Student: The target is phosphoenolpyruvate--glycerone phosphotransferase from Entomoplasmatales, with this sequence: MVAVLVVSHSYPLAKAVVDFVSEMKINNFPFQFIGGIEDGQRYGTDPMLIQNKLTELLVDNDVLVLCDLGSSIMNTQVAINFLPPALQERVAIADSPFFEGTLVAVTSNHLTIDLATLKQEVENMSRIAKI

The starting minibinder is: SSYREQLEYALRVLPEMIKENSEELAEVIEEYLDSDGENAEELKREIAGLITAIRLAITGYAIVSAMYKRLQ

Here is the predicted structure of the unmutated complex.
């Protein structure tokens, strides 16, 4: 199973998405978030905070990241670049709407799925509902 | 749990979330309308949050339904 990390500029936004989606989580995998900076007191993202969280999650799991905004994507890419090369391939960022992607990630994450397949499922299925 | 079981669970939970949030929304709206402006900003934020939760659950149901139908 793949760890799912939600990265947002906003602590209350990240928490609300994770709390909502957690209601339908059956399988036991890490589902965590980073919201804001300064312990959630300010808007923004910090690649050092993201790198530290990725390092923790990578101990046991490959990691799929869902981001609220393009600058969160950029800072997550920076954080991935700080990782040892062997670990960089074990992290992916989904190109998806924030809530819809997180919902698909959690409901599609099962024992035998790998990172590449989960990322593809998230990117494919997170956009259907808006059409 | 299997992929099918995960989707079936979500399809049971999402309607329950819609129902529960809709019932709470009705209660908070009544409280807002009965208030003389005291706590009005807090009640308005709560109403907005409940409306958002209901909309998200409807969106989630549509997505999970589409994923589930592919298994048929």
């Amino acid at each position: 199973m793949v760890a799912v990390l939600v990265v947002s500029h906003s602590y209350p936004l990240a928490k609300a998405v994770v709390d909502f989606v957690s209601e339908m989580k059956i399988n036991n995998f890490p589902f965590q978030f980073i919201g804001g900076i300064e312990d959630g007191q300010r808007y923004g993202t910090d690649p050092m905070l993201i790198q530290n969280k990725l390092t923790e999650l990578l101990v046991d799991n490959d990691v799929l990241v869902l981001c609220d905004l393009g600058s969160s994507i950029m800072n997550t890419q920076v954080a991935i670049n700080f990782l040892p090369p062997a670990l960089q391939e074990r992290v992916a960022i989904a190109d998806s709407p924030f809530f819809e992607g997180t919902l698909v990630a959690v409901t599609s994450n099962h024992l035998t799925i790998d990172l590449a397949t989960l990322k593809q499922e998230v990117e494919n299925m997170s956009r259907i509902a808006k059409i | 749990s299997s992929y099918r079981e995960q989707l079936e669970y979500a399809l049971r939970v999402l309607p329950e979330m819609i129902k529960e949030n809709s019932e709470e929304l009705a209660e908070v709206i009544e409280e807002y309308l009965d208030s003389d402006g005291e706590n009005a900003e807090e009640l308005k934020r709560e109403i907005a949050g409940l409306i958002t939760a209901i909309r998200l659950a409807i969106t989630g149901y549509a997505i999970v339904s589409a994923m589930y139908k592919r298994l048929q």

Tutor: Every structure and binding outcome here is a computed prediction, not a measurement.

Student: The first round is L56->R/A66->S. On the binder's second helix, L56 rests against target F20 and F99, and A66 against target I128. Does this pair impair binding?

Tutor: Yes, predicted binding is severely impaired, with no reliable bound structure. Placing a charge against aromatic rings is probably costly, though the serine may contribute. The starting design remains the current lead.

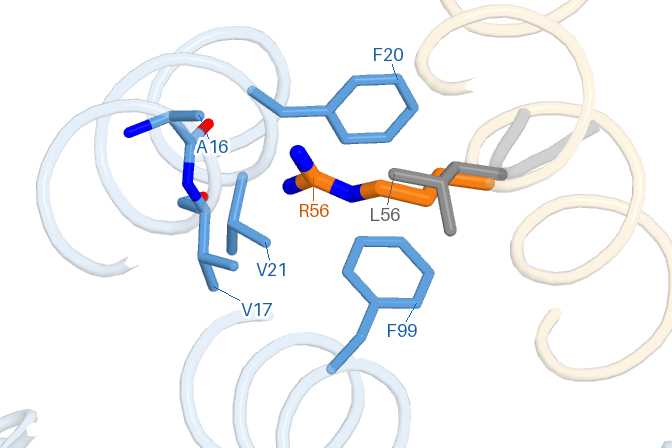
L56->R overlaid on the earlier pose near target F20 and F99, with the old side chain gray, the new one orange and target residues blue. In every panel, a dashed line is a polar contact in that particular model; only those that persist from model to model count as bonds in the text.

Student: In A10->K/A53->R/L56->D, binder A10 on the first helix meets target M24, A53 grazes target F20, and L56 contacts F20 and F99. How is the thermodynamic favorability of binding affected?

Tutor: It is predicted to fall sharply, and the binder has no definite placement. All three mutations bring charge to a nonpolar surface, which likely cannot repay the cost of shedding water.

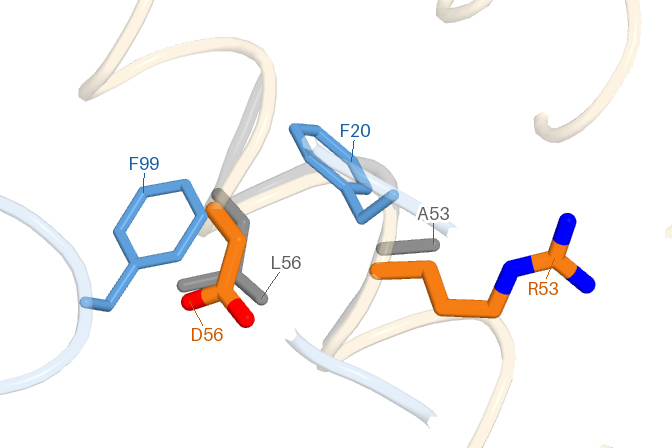
L56->D and A53->R overlaid on the earlier pose beside target F20 and F99.

Student: With Y3->F/A57->V, binder Y3 touches target S108 and H110 and hydrogen-bonds to E121, while A57 lies against target F20. Is binding increased, decreased or unchanged?

Tutor: Greatly decreased, in a prediction too uncertain to show contacts. Phenylalanine lacks the hydroxyl that bonds to E121, and valine may crowd F20. Either could be responsible.

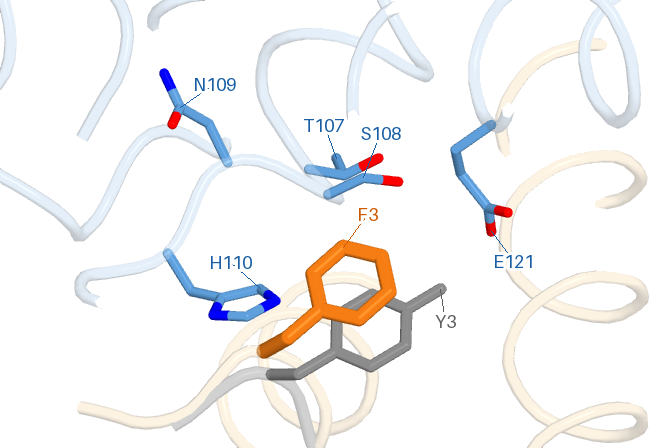
Y3->F overlaid on the earlier pose near target S108, H110 and E121.

Student: Next is Q6->K/V64->I. Binder Q6 only brushes target I26, N27, V106 and T107, and V64 skims target L103 and T107. Does binding suffer?

Tutor: Yes, modelled binding suffers badly, and no convincing complex forms. Such light contacts don't explain the loss, though there may be little room for a charge or added bulk.

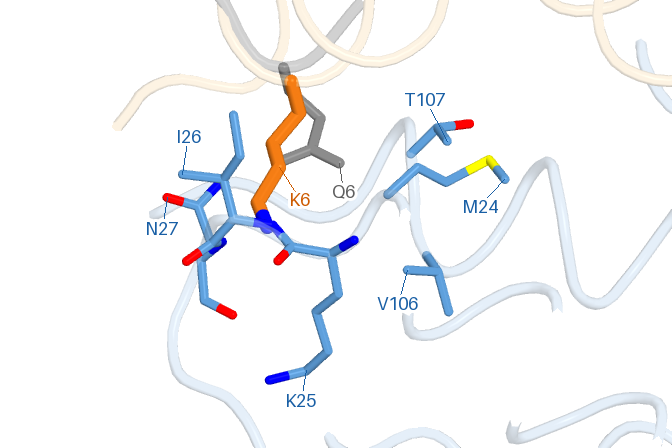
Q6->K overlaid on the earlier pose among target I26, N27, V106 and T107.

Student: For A53->S/R70->W, binder A53 sits at the edge of target F20, while R70 forms a salt bridge with target E121 and leans on M125. What happens to the favorability of binding?

Tutor: It drops steeply in the prediction, leaving the binder's position unresolved. Tryptophan cannot replace the salt bridge, a plausible cause, although serine also adds polarity beside F20.

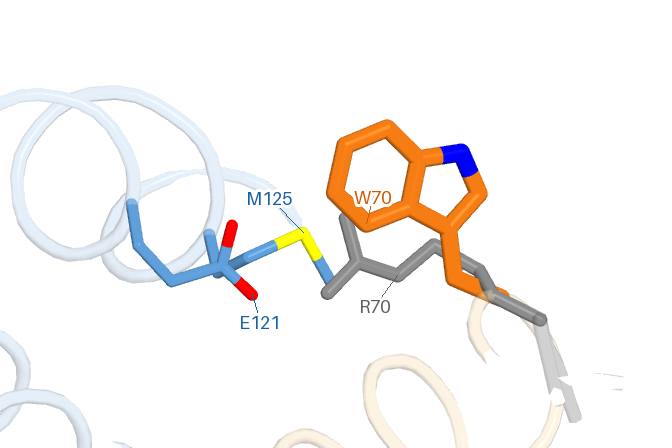
R70->W overlaid on the earlier pose by target E121 and M125.

Student: Y3->F/L7->F changes the tyrosine bonded to target E121 and a leucine touching target T107. How would you classify the effect on binding?

Tutor: As a large predicted decrease, without a dependable complex. The hydroxyl is missing again, and a ring at binder position 7 may also fit poorly.

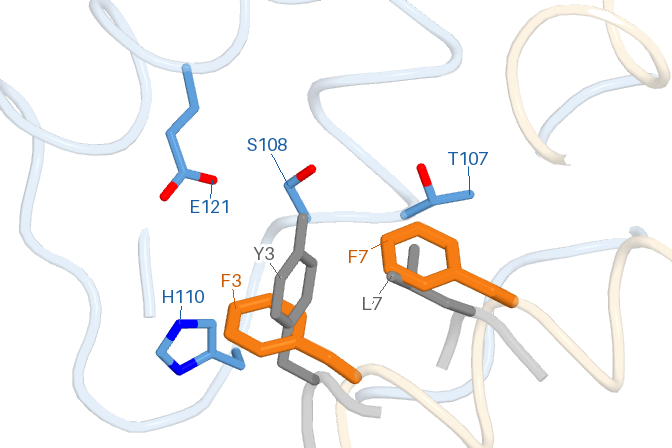
Y3->F/L7->F with target T107, S108, H110 and E121.

Student: Y3->F/Y9->W alters that same tyrosine along with binder Y9, which covers target M24 and I26. Is binding impaired?

Tutor: Yes, it is expected to be much weaker, with no settled arrangement. Every variant with Y3->F has fared badly, which suggests the hydroxyl matters, but none tests it alone.

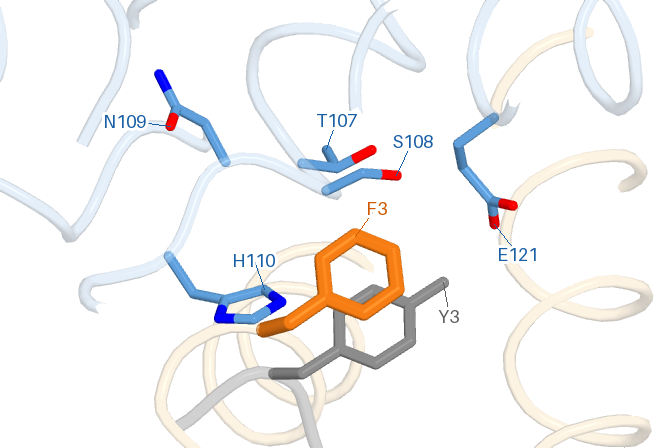
Y3->F superimposed on the earlier pose beside target S108, H110 and E121.

Student: In M67->R/R70->T, binder M67 nestles against target V104 and M125, and R70 pairs with target E121 and touches M125. How does the favorability of binding respond?

Tutor: Computed favorability goes far down, and the binder cannot be placed reliably. A charge enters a hydrophobic patch as the salt bridge disappears, and both probably hurt.

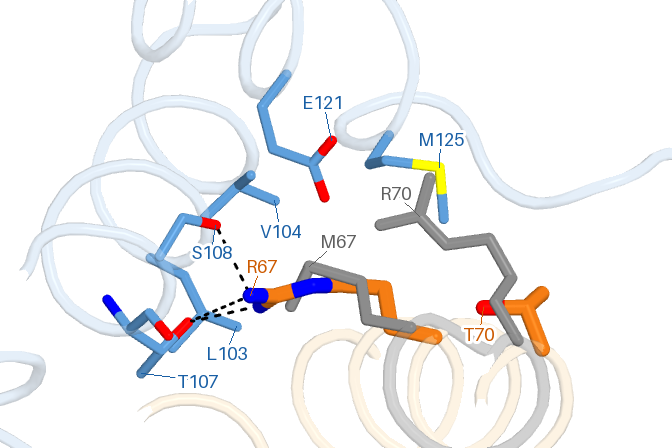
M67->R/R70->T with target V104, E121 and M125.

Student: Q6->N/A53->I changes two loosely engaged residues, Q6 near target I26, N27, V106 and T107, and A53 near target F20. Is binding increased, decreased or unchanged?

Tutor: Increased, by prediction, and this becomes the current lead. Binder N6 hydrogen-bonds to target N27 and the backbone of T107 and N109, while I53 settles onto target F20. The shorter amide seems better positioned, and isoleucine offers more nonpolar surface, but their contributions can't be separated.

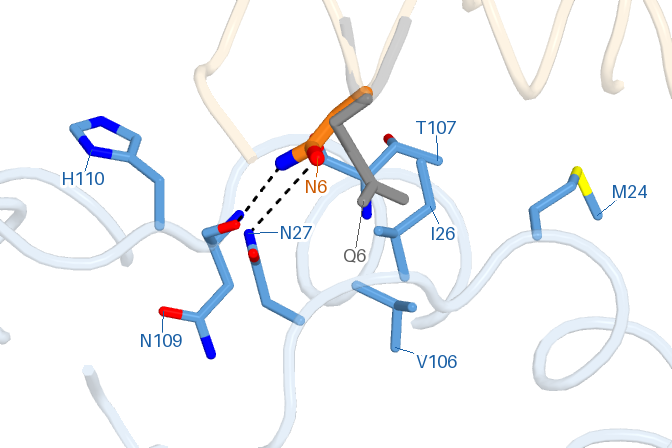
Q6->N with target N27, T107 and N109.

Student: On that lead comes Y3->W/L14->R. Binder Y3 bonds to target E121, and L14 lies across target F20 and M24. Does this impair binding?

Tutor: Yes, heavily, and the prediction yields no trustworthy complex. Arginine likely disrupts the hydrophobic contact, and tryptophan may not reproduce tyrosine's hydrogen bond.

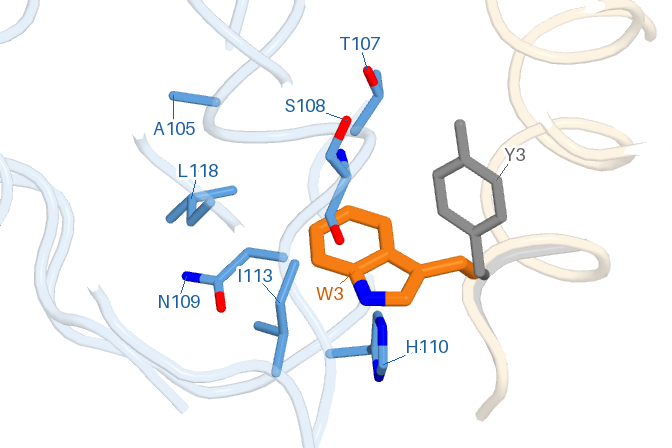
Y3->W overlaid on the earlier pose near target S108, H110 and L118.

Student: With I18->K/L56->M, binder I18 has no consistent target contact, and L56 meets target F20 and F99. How is the favorability of binding affected?

Tutor: It is predicted to go up, so both mutations join the current lead. M56 keeps both aromatic partners, and K18 stays off the interface. Binder T59 gains contact with target F99 and E100, while Y3 loses target H110, L7 loses its hold on T107, and N6 its bond to N27. Flexible, uncharged methionine may suit the rings better than arginine or aspartate, though the lysine could help indirectly.

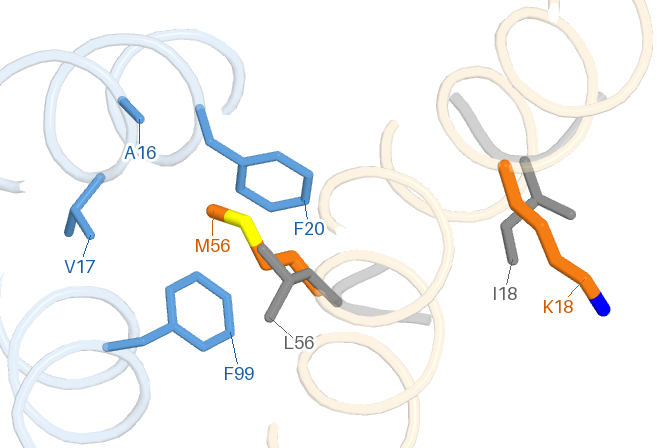
I18->K/L56->M with target V17, F20 and F99.

Student: In Y3->Q/I53->A, binder Y3 touches target S108 and bonds to E121, and I53 rests on target F20. How do you classify this one?

Tutor: Predicted binding is decreased. Q3 retains S108 but misses the E121 bond, and A53 hardly reaches F20. Both losses plausibly count.

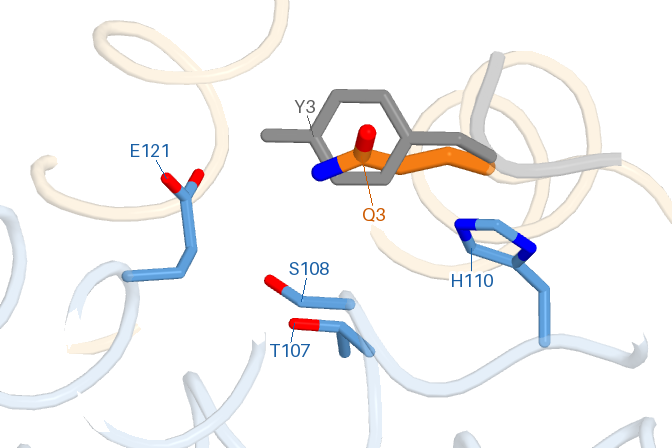
Y3->Q with target S108 and E121.

Student: L14->M/I53->W changes two residues on target F20, with L14 also touching target M24. Does it weaken binding?

Tutor: No, modelled binding is about the same, and the current lead stays. M14 keeps the leucine's partners, and W53 spreads over target D19, F20 and E23. Binder V64 gains target L103, while T59 loses target E100. There seems to be room for a large ring, without a net benefit in this pairing.

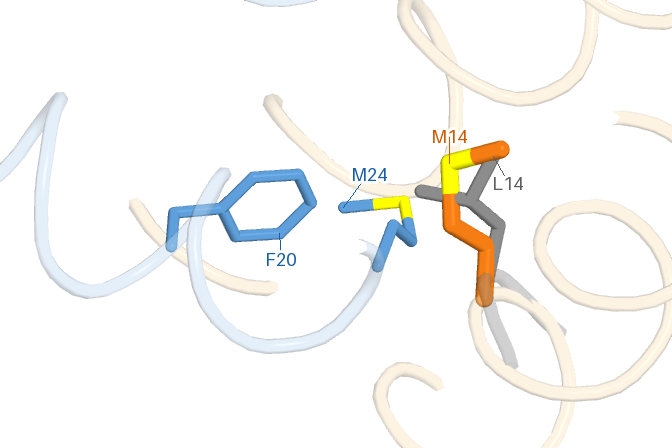
L14->M with target F20 and M24.

Student: For Y3->I/L7->I, binder Y3 engages target S108 and E121, while L7 now only grazes target T107. What happens to the favorability of binding?

Tutor: It goes down in the prediction. I3 still touches S108 but cannot hydrogen-bond to E121, and I7 makes no lasting contact. Nonpolar contact alone may be insufficient at position 3.

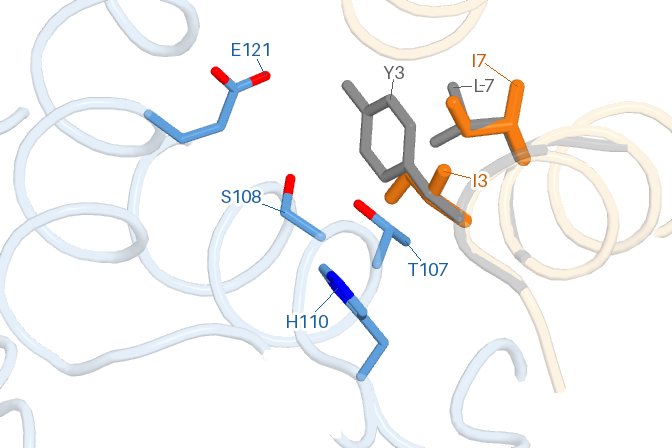
Y3->I/L7->I with target T107, S108 and E121.

Student: In L14->M/L33->Q/A62->E, binder L14 contacts target F20 and M24, L33 has no regular partner, and A62 brushes target I128. Is binding increased, decreased or unchanged?

Tutor: Predicted binding is increased, and all three enter the current lead. M14 holds F20 and M24, while Q33 and E62 make no persistent contact. Target L103 now meets binder V64 instead of I63. The contacts don't clearly explain the gain, especially as L14->M brings none when paired with I53->W.

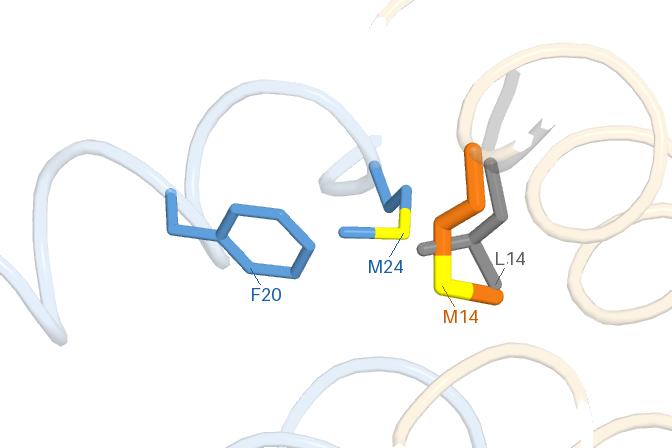
L14->M beside target F20 and M24.

Student: Next is Y3->Q/N6->G/E62->Q. Binder Y3 engages target S108 and E121, N6 bonds to the target backbone at T107 and N109, and E62 is unengaged. Is binding impaired?

Tutor: Yes, it is predicted to be far weaker. Q3 hydrogen-bonds to both S108 and E121 this time, but G6 merely skims target I26 and T107. Losing asparagine's bonds is a likely cause, and glycine may also loosen the helix.

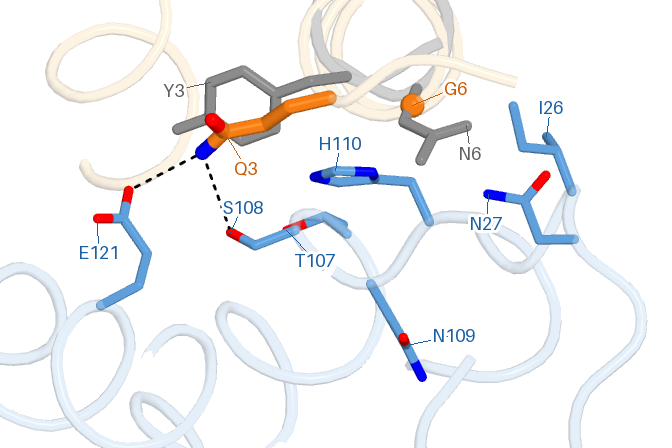
Y3->Q and N6->G with target T107, S108, N109 and E121.

Student: N6->D/E62->L replaces that backbone-binding asparagine and the unengaged glutamate. How does the favorability of binding change?

Tutor: Computed favorability plunges, with no credible bound arrangement. Aspartate has nearly asparagine's shape, but it is negative and cannot donate hydrogen bonds to backbone carbonyls. That could explain the loss, though binder position 62 changes too.

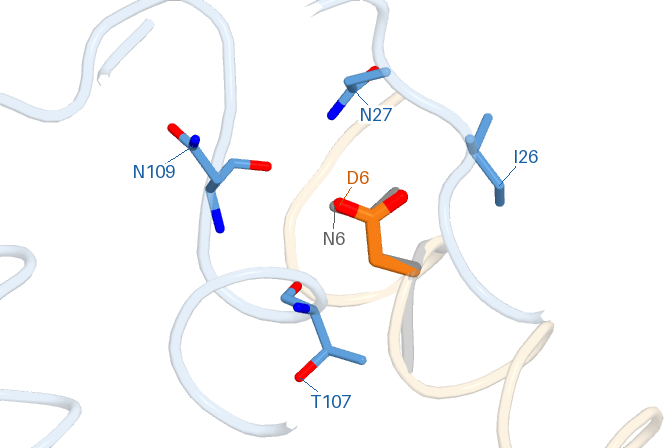
N6->D overlaid on the earlier pose near target N27, T107 and N109.

Student: With Y3->Q/V64->D, binder Y3 meets target S108 and E121, and V64 sits against target L103. How would you classify the effect?

Tutor: As a large decrease in expected binding, with the binder's placement uncertain. Burying aspartate beside a leucine is probably costly, and replacing the tyrosine may add to that.

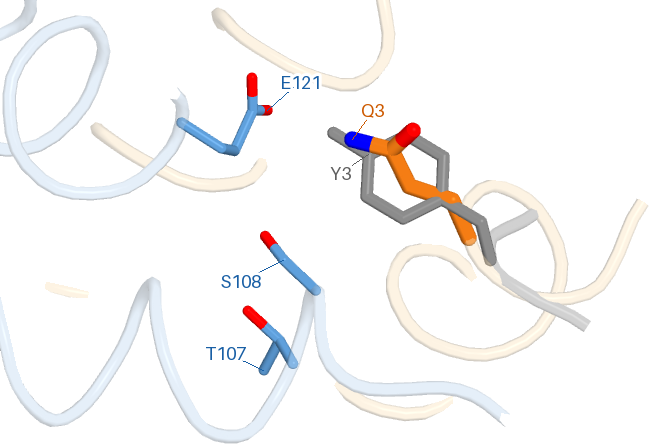
Y3->Q overlaid on the earlier pose near target T107, S108 and E121.

Student: Which design is best overall?

Tutor: The one carrying Q6->N/L14->M/I18->K/L33->Q/A53->I/L56->M/A62->E. It is predicted to bind far better than the start, with a confidently modelled interface. Its sequence is: SSYRENLEYALRVMPEMKKENSEELAEVIEEYQDSDGENAEELKREIAGLITIIRMAITGYEIVSAMYKRLQ

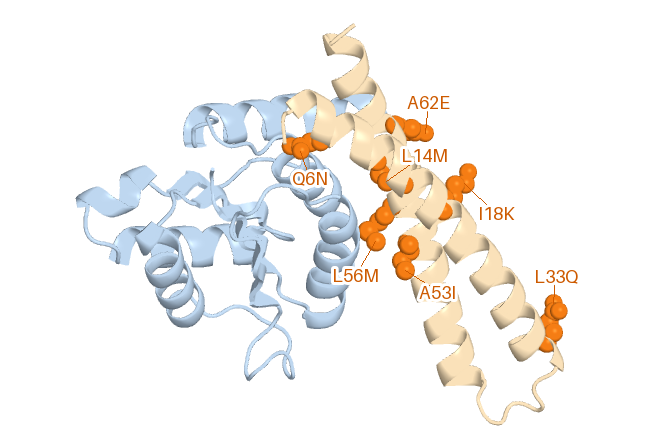
The whole final complex, with the target pale blue, the binder pale orange and side chains that differ from the start as orange spheres.

Student: So what does this target want from a binder?

Tutor: The predictions favor hydrophobic cover for target F20, M24 and F99, supplied by binder Y9, A10, V13, M14 and M17 on the first helix and I53, M56, A57 and T59 on the second. Binder V64 and M67 extend that cover to target L103, V104 and M125.

Around this core, they favor specific polar partners: tyrosine at binder position 3 and arginine at 70 for target E121, and asparagine at 6 for the target backbone at T107 and N109.

Because the mutations come in groups, lessons about single positions remain inferences. Still, the predictions argue against charge at binder positions 10, 14, 53, 56, 64 and 67, and against giving up the hydroxyl at 3, the short amide at 6 or the salt bridge at 70.